# Side-chain swaps in a minibinder against a Hyellaceae glycosyltransferase

The target was a glycosyltransferase family 2 protein from Hyellaceae, and the sequence used may represent one domain of it. Its site comprised two β-strand segments and neighbouring loops, including the amino terminus. The binder was a 64-residue minibinder.

Target sequence: MTQHPKISILGTIVYDRVGEITSAGGTFTPNTAALATLDSLPKLTEDYFYTDWVSGCSLLLNLANFSQCPSFDPRYFLYYEDLDFCLRYGQQGHQIAVTPLLKVFHDTSAISDRNLFTKYQHVTKSYLIHIEKHGSLATFVLTNIRMSLNTIRLLIFKPQQGLGKLIGIYNYWQARLSQ

Starting binder: QRFAIEDANGRVAPLDPADTDRARALFRELFGEPVRVEREDDPFVVTVTIETEDGYLLIFRFAR

A model of the two together, with the target as the first chain:
């Protein structure tokens, strides 16, 4: 960060407990709002590389590059807030990068499996916000149709996941219609 | 432990949301003197924010 003062948002490489990379930042595709996590280190000529977003578990910000203190969008409760942060400031021209010079080790696998109802509830609501904010209208409509069909299937075959998704969809629309 | 940081010299410091003093000491050495350290506890996430003298802000977010 101090060697590259034009980088506004700097992330780290995130490893799991066995030493495999779980996140090296990621890419974003306009219109579809598709996100892809980089899980391998690219060949570097510098001590950083540019990405569209970085994991929010470790962020370094150069406040000199911001006219106001940057903030997360409070519509997000648990998931996608870090992605939205990066996408909003990237659209303003802020440079976003990842450095391999700092390594963060995080055991995420045990948390994600503990409560599928709660996970699917929050991730589904946050995903709809993500598509609303960053996707095209066509992508939003198709996503709602696909998600509704998948939720019906999950209610039959995996009811904890299906109920979580259903409540997440309901909570999204309740909040949107109250605006 | 859930988080640890390793610098380029192989030095490892665990990040524990309950141990802000350890995070401050590590970041003083890596990023310069911290001027403000804050911890915010939400039901599912603990956020530790460290501001340094040179205008850098470090944000770490931990699942509870």
């Amino acid at each position: 960060m101090t060697q590259h003062p034009k980088i506004s948002i700097l992330g780290t490489i995130v490893y799991d407990r066995v030493g495999e990379i779980t996140s090296a930042g990621g890419t974003f595709t306009p219109n579809t709002a598709a996100l892809a996590t980089l899980d391998s280190l690219p060949k570097l000529t510098e001590d950083y590389f540019y990405t569209d977003w970085v994991s929010g578990c470790s962020l370094l910000l150069n406040l000199a590059n911001f006219s106001q203190c940057p903030s997360f969008d409070p519509r997000y409760f648990l998931y996608y807030e870090d992605l939205d942060f990066c996408l909003r400031y990237g659209q303003q021209g802020h440079q976003i990068a990842v450095t391999p010079l700092l390594k963060v080790f995080h055991d995420t696998s045990a948390i994600s499996d503990r409560n599928l109802f709660t996970k699917y509830q929050h991730v589904t609501k946050s995903y709809l916000i993500h598509i609303e904010k960053h996707g095209s209208l066509a992508t939003f409509v198709l996503t709602n149709i696909r998600m509704s069909l998948n939720t019906i299937r999950l209610l039959i075959f995996k009811p904890q996941q299906g109920l979580g998704k259903l409540i997440g969809i309901y909570n999204y629309w309740q909040a949107r219609l109250s605006q | 432990q859930r988080f640890a940081i390793e610098d380029a010299n192989g030095r490892v410091a665990p990040l524990d949301p309950a141990d802000t003093d350890r995070a401050r000491a590590l970041f003083r050495e890596l990023f310069g003197e911290p001027v403000r350290v804050e911890r915010e506890d939400d039901p599912f996430v603990v956020t530790v924010t460290i501001e340094t003298e040179d205008g850098y802000l470090l944000i770490f977010r931990f699942a509870r």

All structures and outcomes were computed by a prediction model rather than measured, so real binding may differ.

At the start, the binder's first strand and adjoining loop formed backbone hydrogen bonds along target Leu101 to Asp107, while its fifth strand paired with target Cys57 to Leu63. Each design was made from, and compared with, the best one so far, called the reference.

## R61E

Binder Arg61, in the fifth strand, made a backbone hydrogen bond with target Cys57 and lay against target Glu81 in a salt bridge. The predicted effect of R61E, relative to the reference, was to reduce binding. The design could not be placed on the target with confidence, and it was dropped. Glutamate probably turned an attraction to Glu81 into a repulsion.

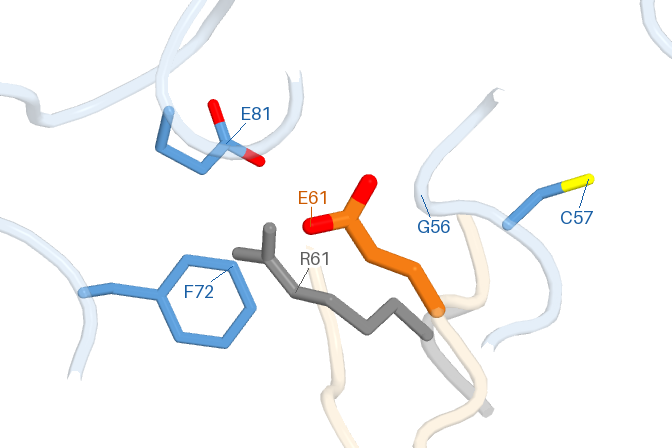
The R61E swap, with the old side chain in gray, the new one in orange, and target Gly56, Cys57, Phe72 and Glu81 in blue. Dashes in these pictures mark polar contacts in a single prediction; some don't hold up in repeat predictions, and the text doesn't count them.

## L57F

Binder Leu57, also in the fifth strand, paired with the backbone of target Leu61 and rested against target Leu61 and Leu63. In the L57F variant, modelled recognition of the target was poorer. No reliable bound arrangement emerged, and leucine was retained. A rigid ring may have fitted this leucine patch badly despite being hydrophobic.

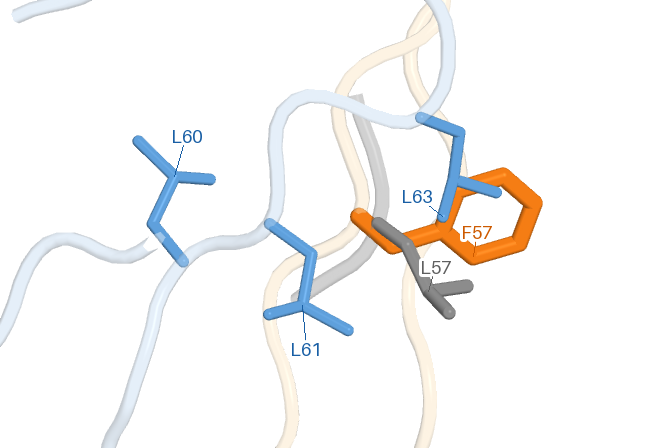
The L57F swap beside target Leu60, Leu61 and Leu63.

## R61V

The binder was altered by R61V, which replaced the arginine that contacted target Cys57 and Glu81. Its predicted grip was thereby loosened. The position of the binder became uncertain, and the swap was discarded. Valine generally suits strands and would not repel Glu81, which suggested that the reach or positive charge of arginine was useful in itself.

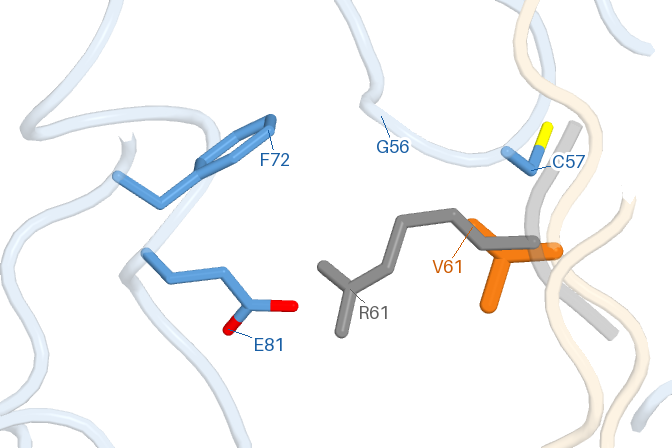
The R61V swap beside target Gly56, Cys57, Phe72 and Glu81.

## G55F and L57V

Binder Gly55 shared a backbone hydrogen bond with target Leu63, and binder Leu57 touched target Leu61 and Leu63. When G55F and L57V were applied together, computed binding went down. The complex was too uncertain for contacts to be read, and neither swap was kept. Added bulk at position 55 or shorter reach at position 57 could have been responsible.

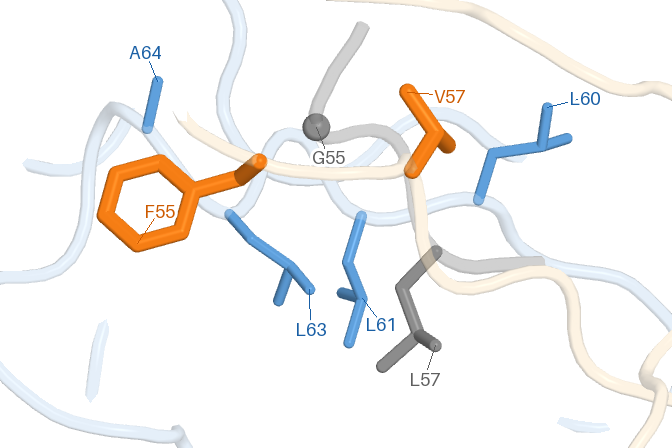
The G55F and L57V swaps beside target Leu60, Leu61, Leu63 and Ala64.

## L26F

Binder Leu26 sat in the first helix and had no consistent contact with the target. Predicted binding with L26F improved, and this design became the reference. Phe26 likewise lacked a steady target partner, but binder Ala8 came to rest on target Leu101, while binder Phe31 lost contact with target Leu102. The larger residue may have adjusted how the helix sat on the binder's sheet, although the contacts offered no clear explanation.

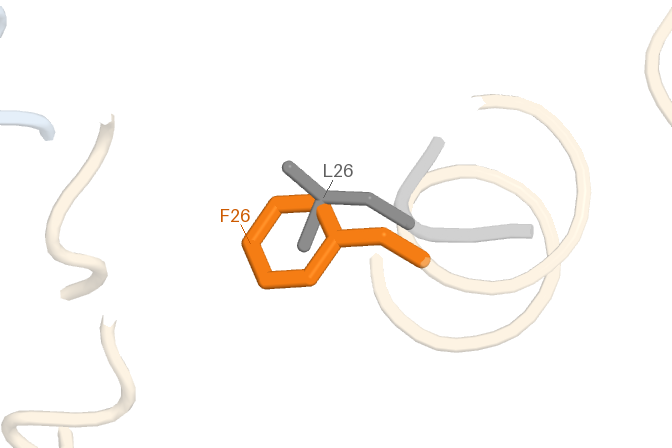
The L26F swap, with no target residue near enough to be drawn.

## Y56I

In the new reference, binder Tyr56 projected from the fifth strand onto target Thr2, Leu60 and Asn62. What Y56I did to modelled binding was to weaken it. Ile56 reached only Asn62, so the compact side chain probably failed to cover the surface spanned by the ring. Tyrosine stayed.

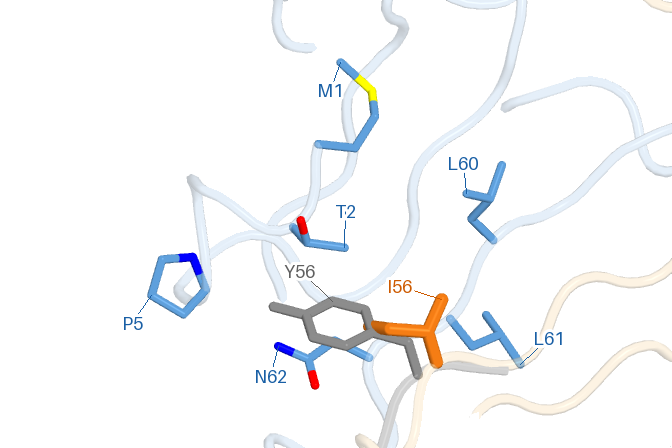
The Y56I swap among target Met1, Thr2, Pro5, Leu60 and Asn62.

## F3Y

Binder Phe3, in the first strand, touched target Cys57, Val104 and His106. In the F3Y variant, predicted recognition was better, and the swap was carried forward with L26F. Tyr3 kept only the His106 contact, while binder Val45 met target Leu78 and binder Glu51 met target Leu63. The more polar ring may have suited the histidine's surroundings, or the benefit may have come from a small reseating of the binder.

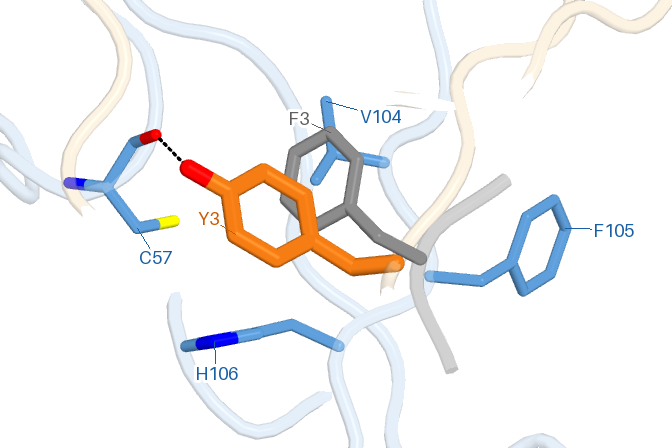
The F3Y swap beside target Cys57, Val104, Phe105 and His106.

## Q1G

The binder was altered by Q1G at its first residue, which only grazed target Asp107. Its computed hold on the target slackened, and the reference stood. Gly1 made no lasting contact. Binder Tyr3 gained a hydrogen bond to target His106 and binder Tyr56 regained target Leu60, but binder Glu6 and Val45 parted from target Phe105 and Leu78, respectively. These mixed changes left the cause unclear, though flexible glycine might have frayed the start of the first strand.

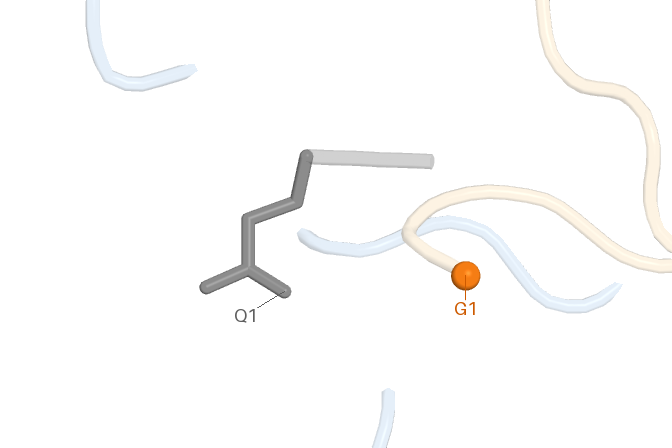
The Q1G swap, with the old binder superposed on the new pose and no target residue near enough to be drawn.

## A4I and E51R

Binder Ala4, in the first strand, paired with the backbone of target Phe105, and binder Glu51, in the fourth, leaned on target Leu63. When A4I and E51R were applied, predicted binding went up, and both swaps joined the reference.

Ile4 preserved the backbone bond, whereas Arg51 had no regular target partner. Binder Tyr3 picked up target Val104, and binder Tyr56 added contact with target Leu60 and a hydrogen bond to target Asn62. Binder Ile5 lost target Leu102 and Val104, and binder Glu6 lost target Phe105. Isoleucine's preference for strands may have steadied the pairing, but neither swap was tested alone.

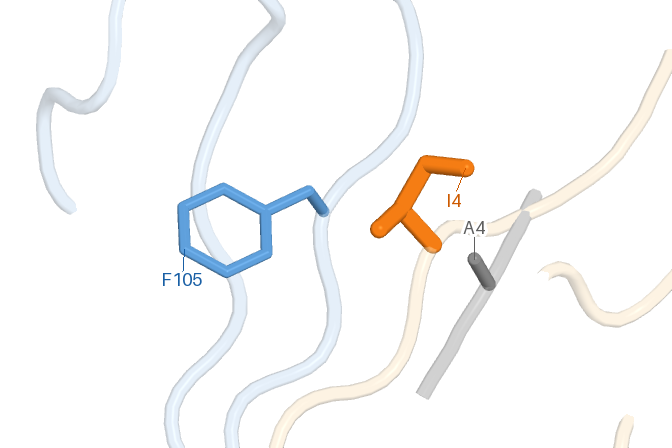
The A4I swap beside target Phe105.

## F31Y

Binder Phe31 reached from the helix to target Thr2 and Leu60. Modelled binding with F31Y worsened sharply, and phenylalanine was retained. Tyr31 lost both partners and touched only target Met1. The added hydroxyl was probably hard to accommodate beside the nonpolar Leu60.

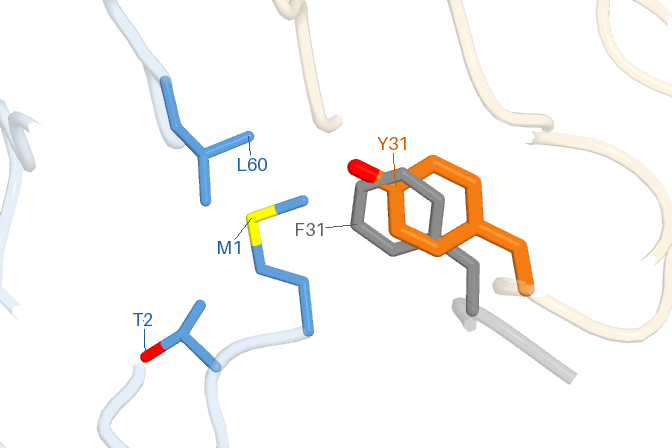
The F31Y swap beside target Met1, Thr2 and Leu60.

## Y3I and Y56L

Binder Tyr3 lay across target Val104, Phe105 and His106, while binder Tyr56 covered target Thr2, Leu60 and Asn62 and hydrogen-bonded to the last. The expected effect of Y3I with Y56L was to reduce binding greatly, so both were dropped.

Ile3 touched target Cys57 and Val104. Leu56 exchanged target Leu60 for Met1 and lacked the hydrogen bond. Binder Ile5 and Glu6 regained some packing, but binder Ala8, Phe26 and Phe31 lost their respective contacts with target Leu101, Leu102 and Thr2. Removing the broad rings probably reseated the interface, though the share of each swap was unknown.

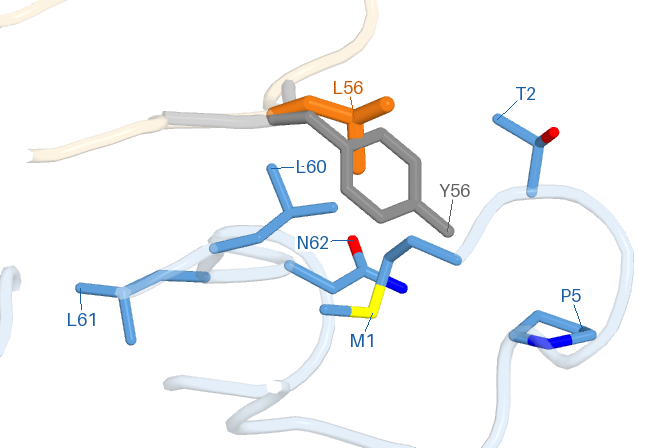
The Y56L swap among target Met1, Thr2, Pro5, Leu60 and Asn62.

## L30H

Binder Leu30, in the helix, brushed target Met1 and Leu102. In the L30H variant, predicted recognition was essentially intact, and the reference was left unchanged. His30 lightly touched target Thr2, and packing elsewhere shifted both ways: target Leu60, for example, gained binder Phe60 and lost binder Tyr56. This peripheral position apparently had room for a polar residue.

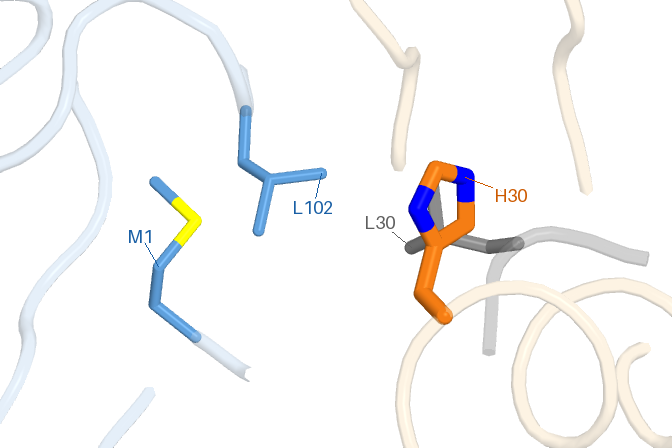
The L30H swap near target Met1 and Leu102.

## Y3L and Y56F

The binder was altered by Y3L, where it met target Val104 to His106, and by Y56F, where it met target Thr2, Leu60 and Asn62. Its modelled grip was thereby much loosened, and neither swap was adopted.

Leu3 touched target Cys57, Val104 and His106. Phe56 traded target Leu60 for Met1 and made no hydrogen bond to Asn62. Binder Val45 gained target Leu78, but binder Phe26 and Phe31 lost their packing against the target. Keeping a ring at position 56 was thus insufficient in this pair; the missing hydroxyl, the missing ring at position 3, or both may have mattered.

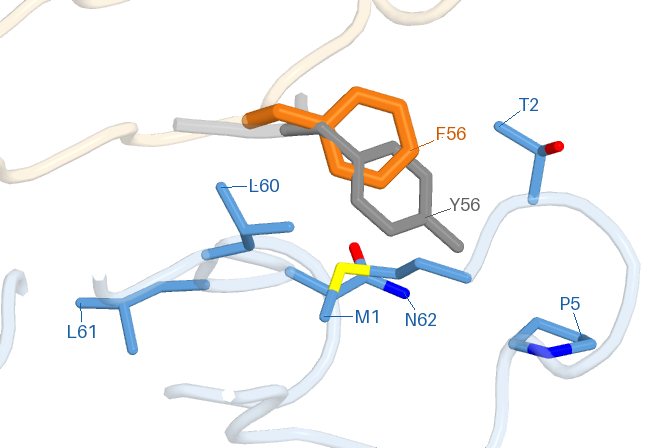
The Y56F swap among target Met1, Thr2, Pro5, Leu60 and Asn62.

## D7E

Binder Asp7, at the end of the first strand, made only glancing contact with target Leu101 and Leu102. When D7E was applied, computed binding fell steeply, so aspartate stayed. Glu7 skimmed Leu101 alone. Binder Arg51 gained target Leu63, but binder Phe31 lost target Thr2, and binder Tyr56 lost both target Leu60 and its hydrogen bond to target Asn62. The local contacts did not explain so large an effect. Aspartate often stabilizes turns, and the longer glutamate may have disturbed the following binder loop.

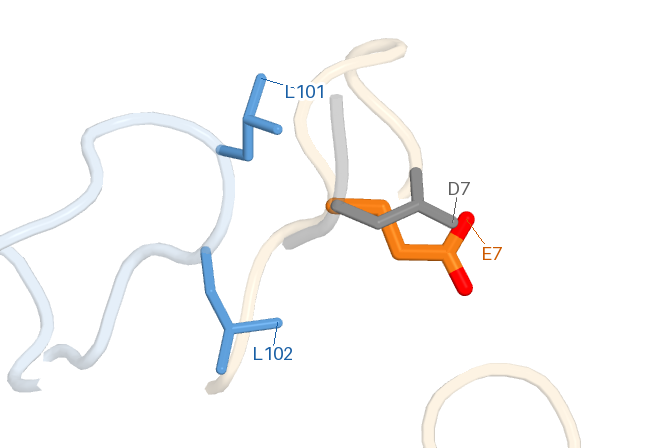
The D7E swap near target Leu101 and Leu102.

## G55E and R61H

Binder Gly55 and Arg61 paired with the backbone of target Leu63 and Cys57, respectively, and Arg61 also bridged to target Glu81. Predicted binding with G55E and R61H worsened, and the reference remained. Both backbone bonds survived, His61 added a hydrogen bond to the backbone of target Gly56, and binder Ile4 settled against target Phe105. Contact with Glu81 disappeared, however. Shorter and mostly neutral, histidine was probably a poor substitute for arginine, although Glu55 may also have contributed.

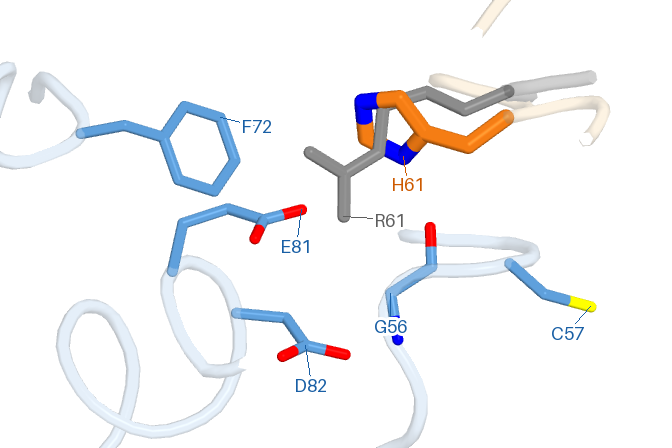
The R61H swap beside target Gly56, Cys57, Phe72, Glu81 and Asp82.

## F31H

Binder Phe31 rested on target Thr2 and Leu60. In the F31H variant, modelled recognition was far poorer, and the swap was rejected. His31 touched only target Met1, and binder Tyr56 lost its hydrogen bond to target Asn62. As with tyrosine, a ring bearing polar atoms seemed ill suited to the surface around Leu60.

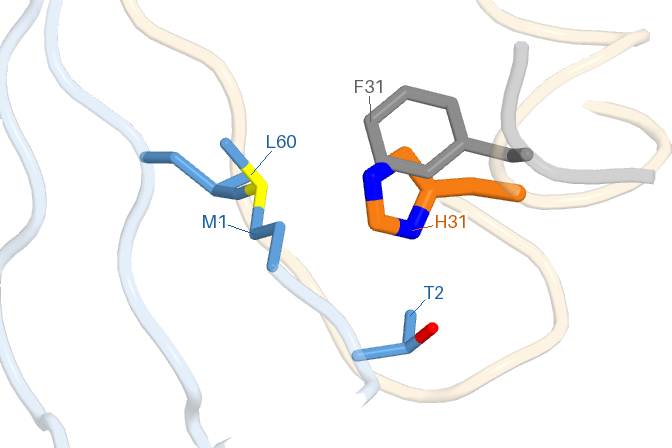
The F31H swap beside target Met1, Thr2 and Leu60.

## The design carrying F3Y, A4I, L26F and E51R

The best design overall combined F3Y, A4I, L26F and E51R. It was predicted to bind far better than the starting binder, and its interface was modelled with confidence.

Final binder: QRYIIEDANGRVAPLDPADTDRARAFFRELFGEPVRVEREDDPFVVTVTIRTEDGYLLIFRFAR

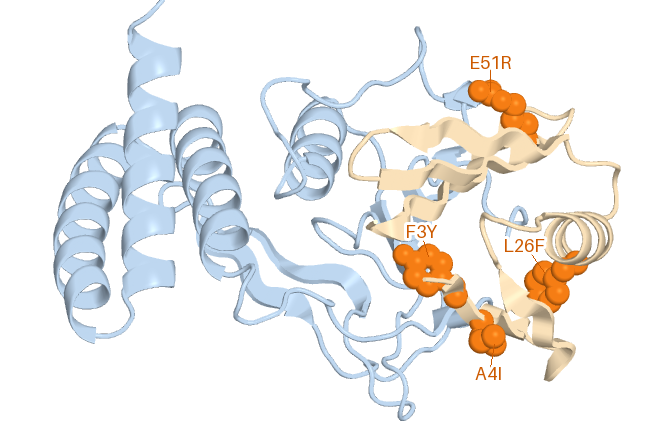
The whole final complex, with the target in pale blue, the binder in pale orange and the side chains changed by F3Y, A4I, L26F and E51R as orange spheres.

## What the target wanted from a binder

The predictions favored backbone pairing along both target segments, with binder positions 4, 6 and 8 facing target Phe105, Lys103 and Leu101, and binder positions 55, 57, 59 and 61 facing target Leu63, Leu61, Leu59 and Cys57.

On that framework, they favored a long, positive side chain at binder position 61 for target Glu81, leucine at 57 for target Leu61 and Leu63, and a nonpolar ring at 31 for target Thr2 and Leu60. Tyrosine was preferred at binder position 56, spanning target Thr2, Leu60 and Asn62, and at position 3, beside target His106. Phenylalanine at 26, which reached target Leu102 in the final design, also helped, as did binder Ile4 and Arg51 taken together.

The predictions disfavored giving up the salt bridge, placing a ring at binder position 57, putting polar rings at 31 or replacing the tyrosines. Binder Gly55 was changed only alongside other swaps, so its tolerance remained unresolved. Light contact did not mark a position as free to vary: binder position 30 accepted histidine, but glycine at 1 lowered predicted binding, and the seemingly conservative glutamate at 7 lowered it greatly.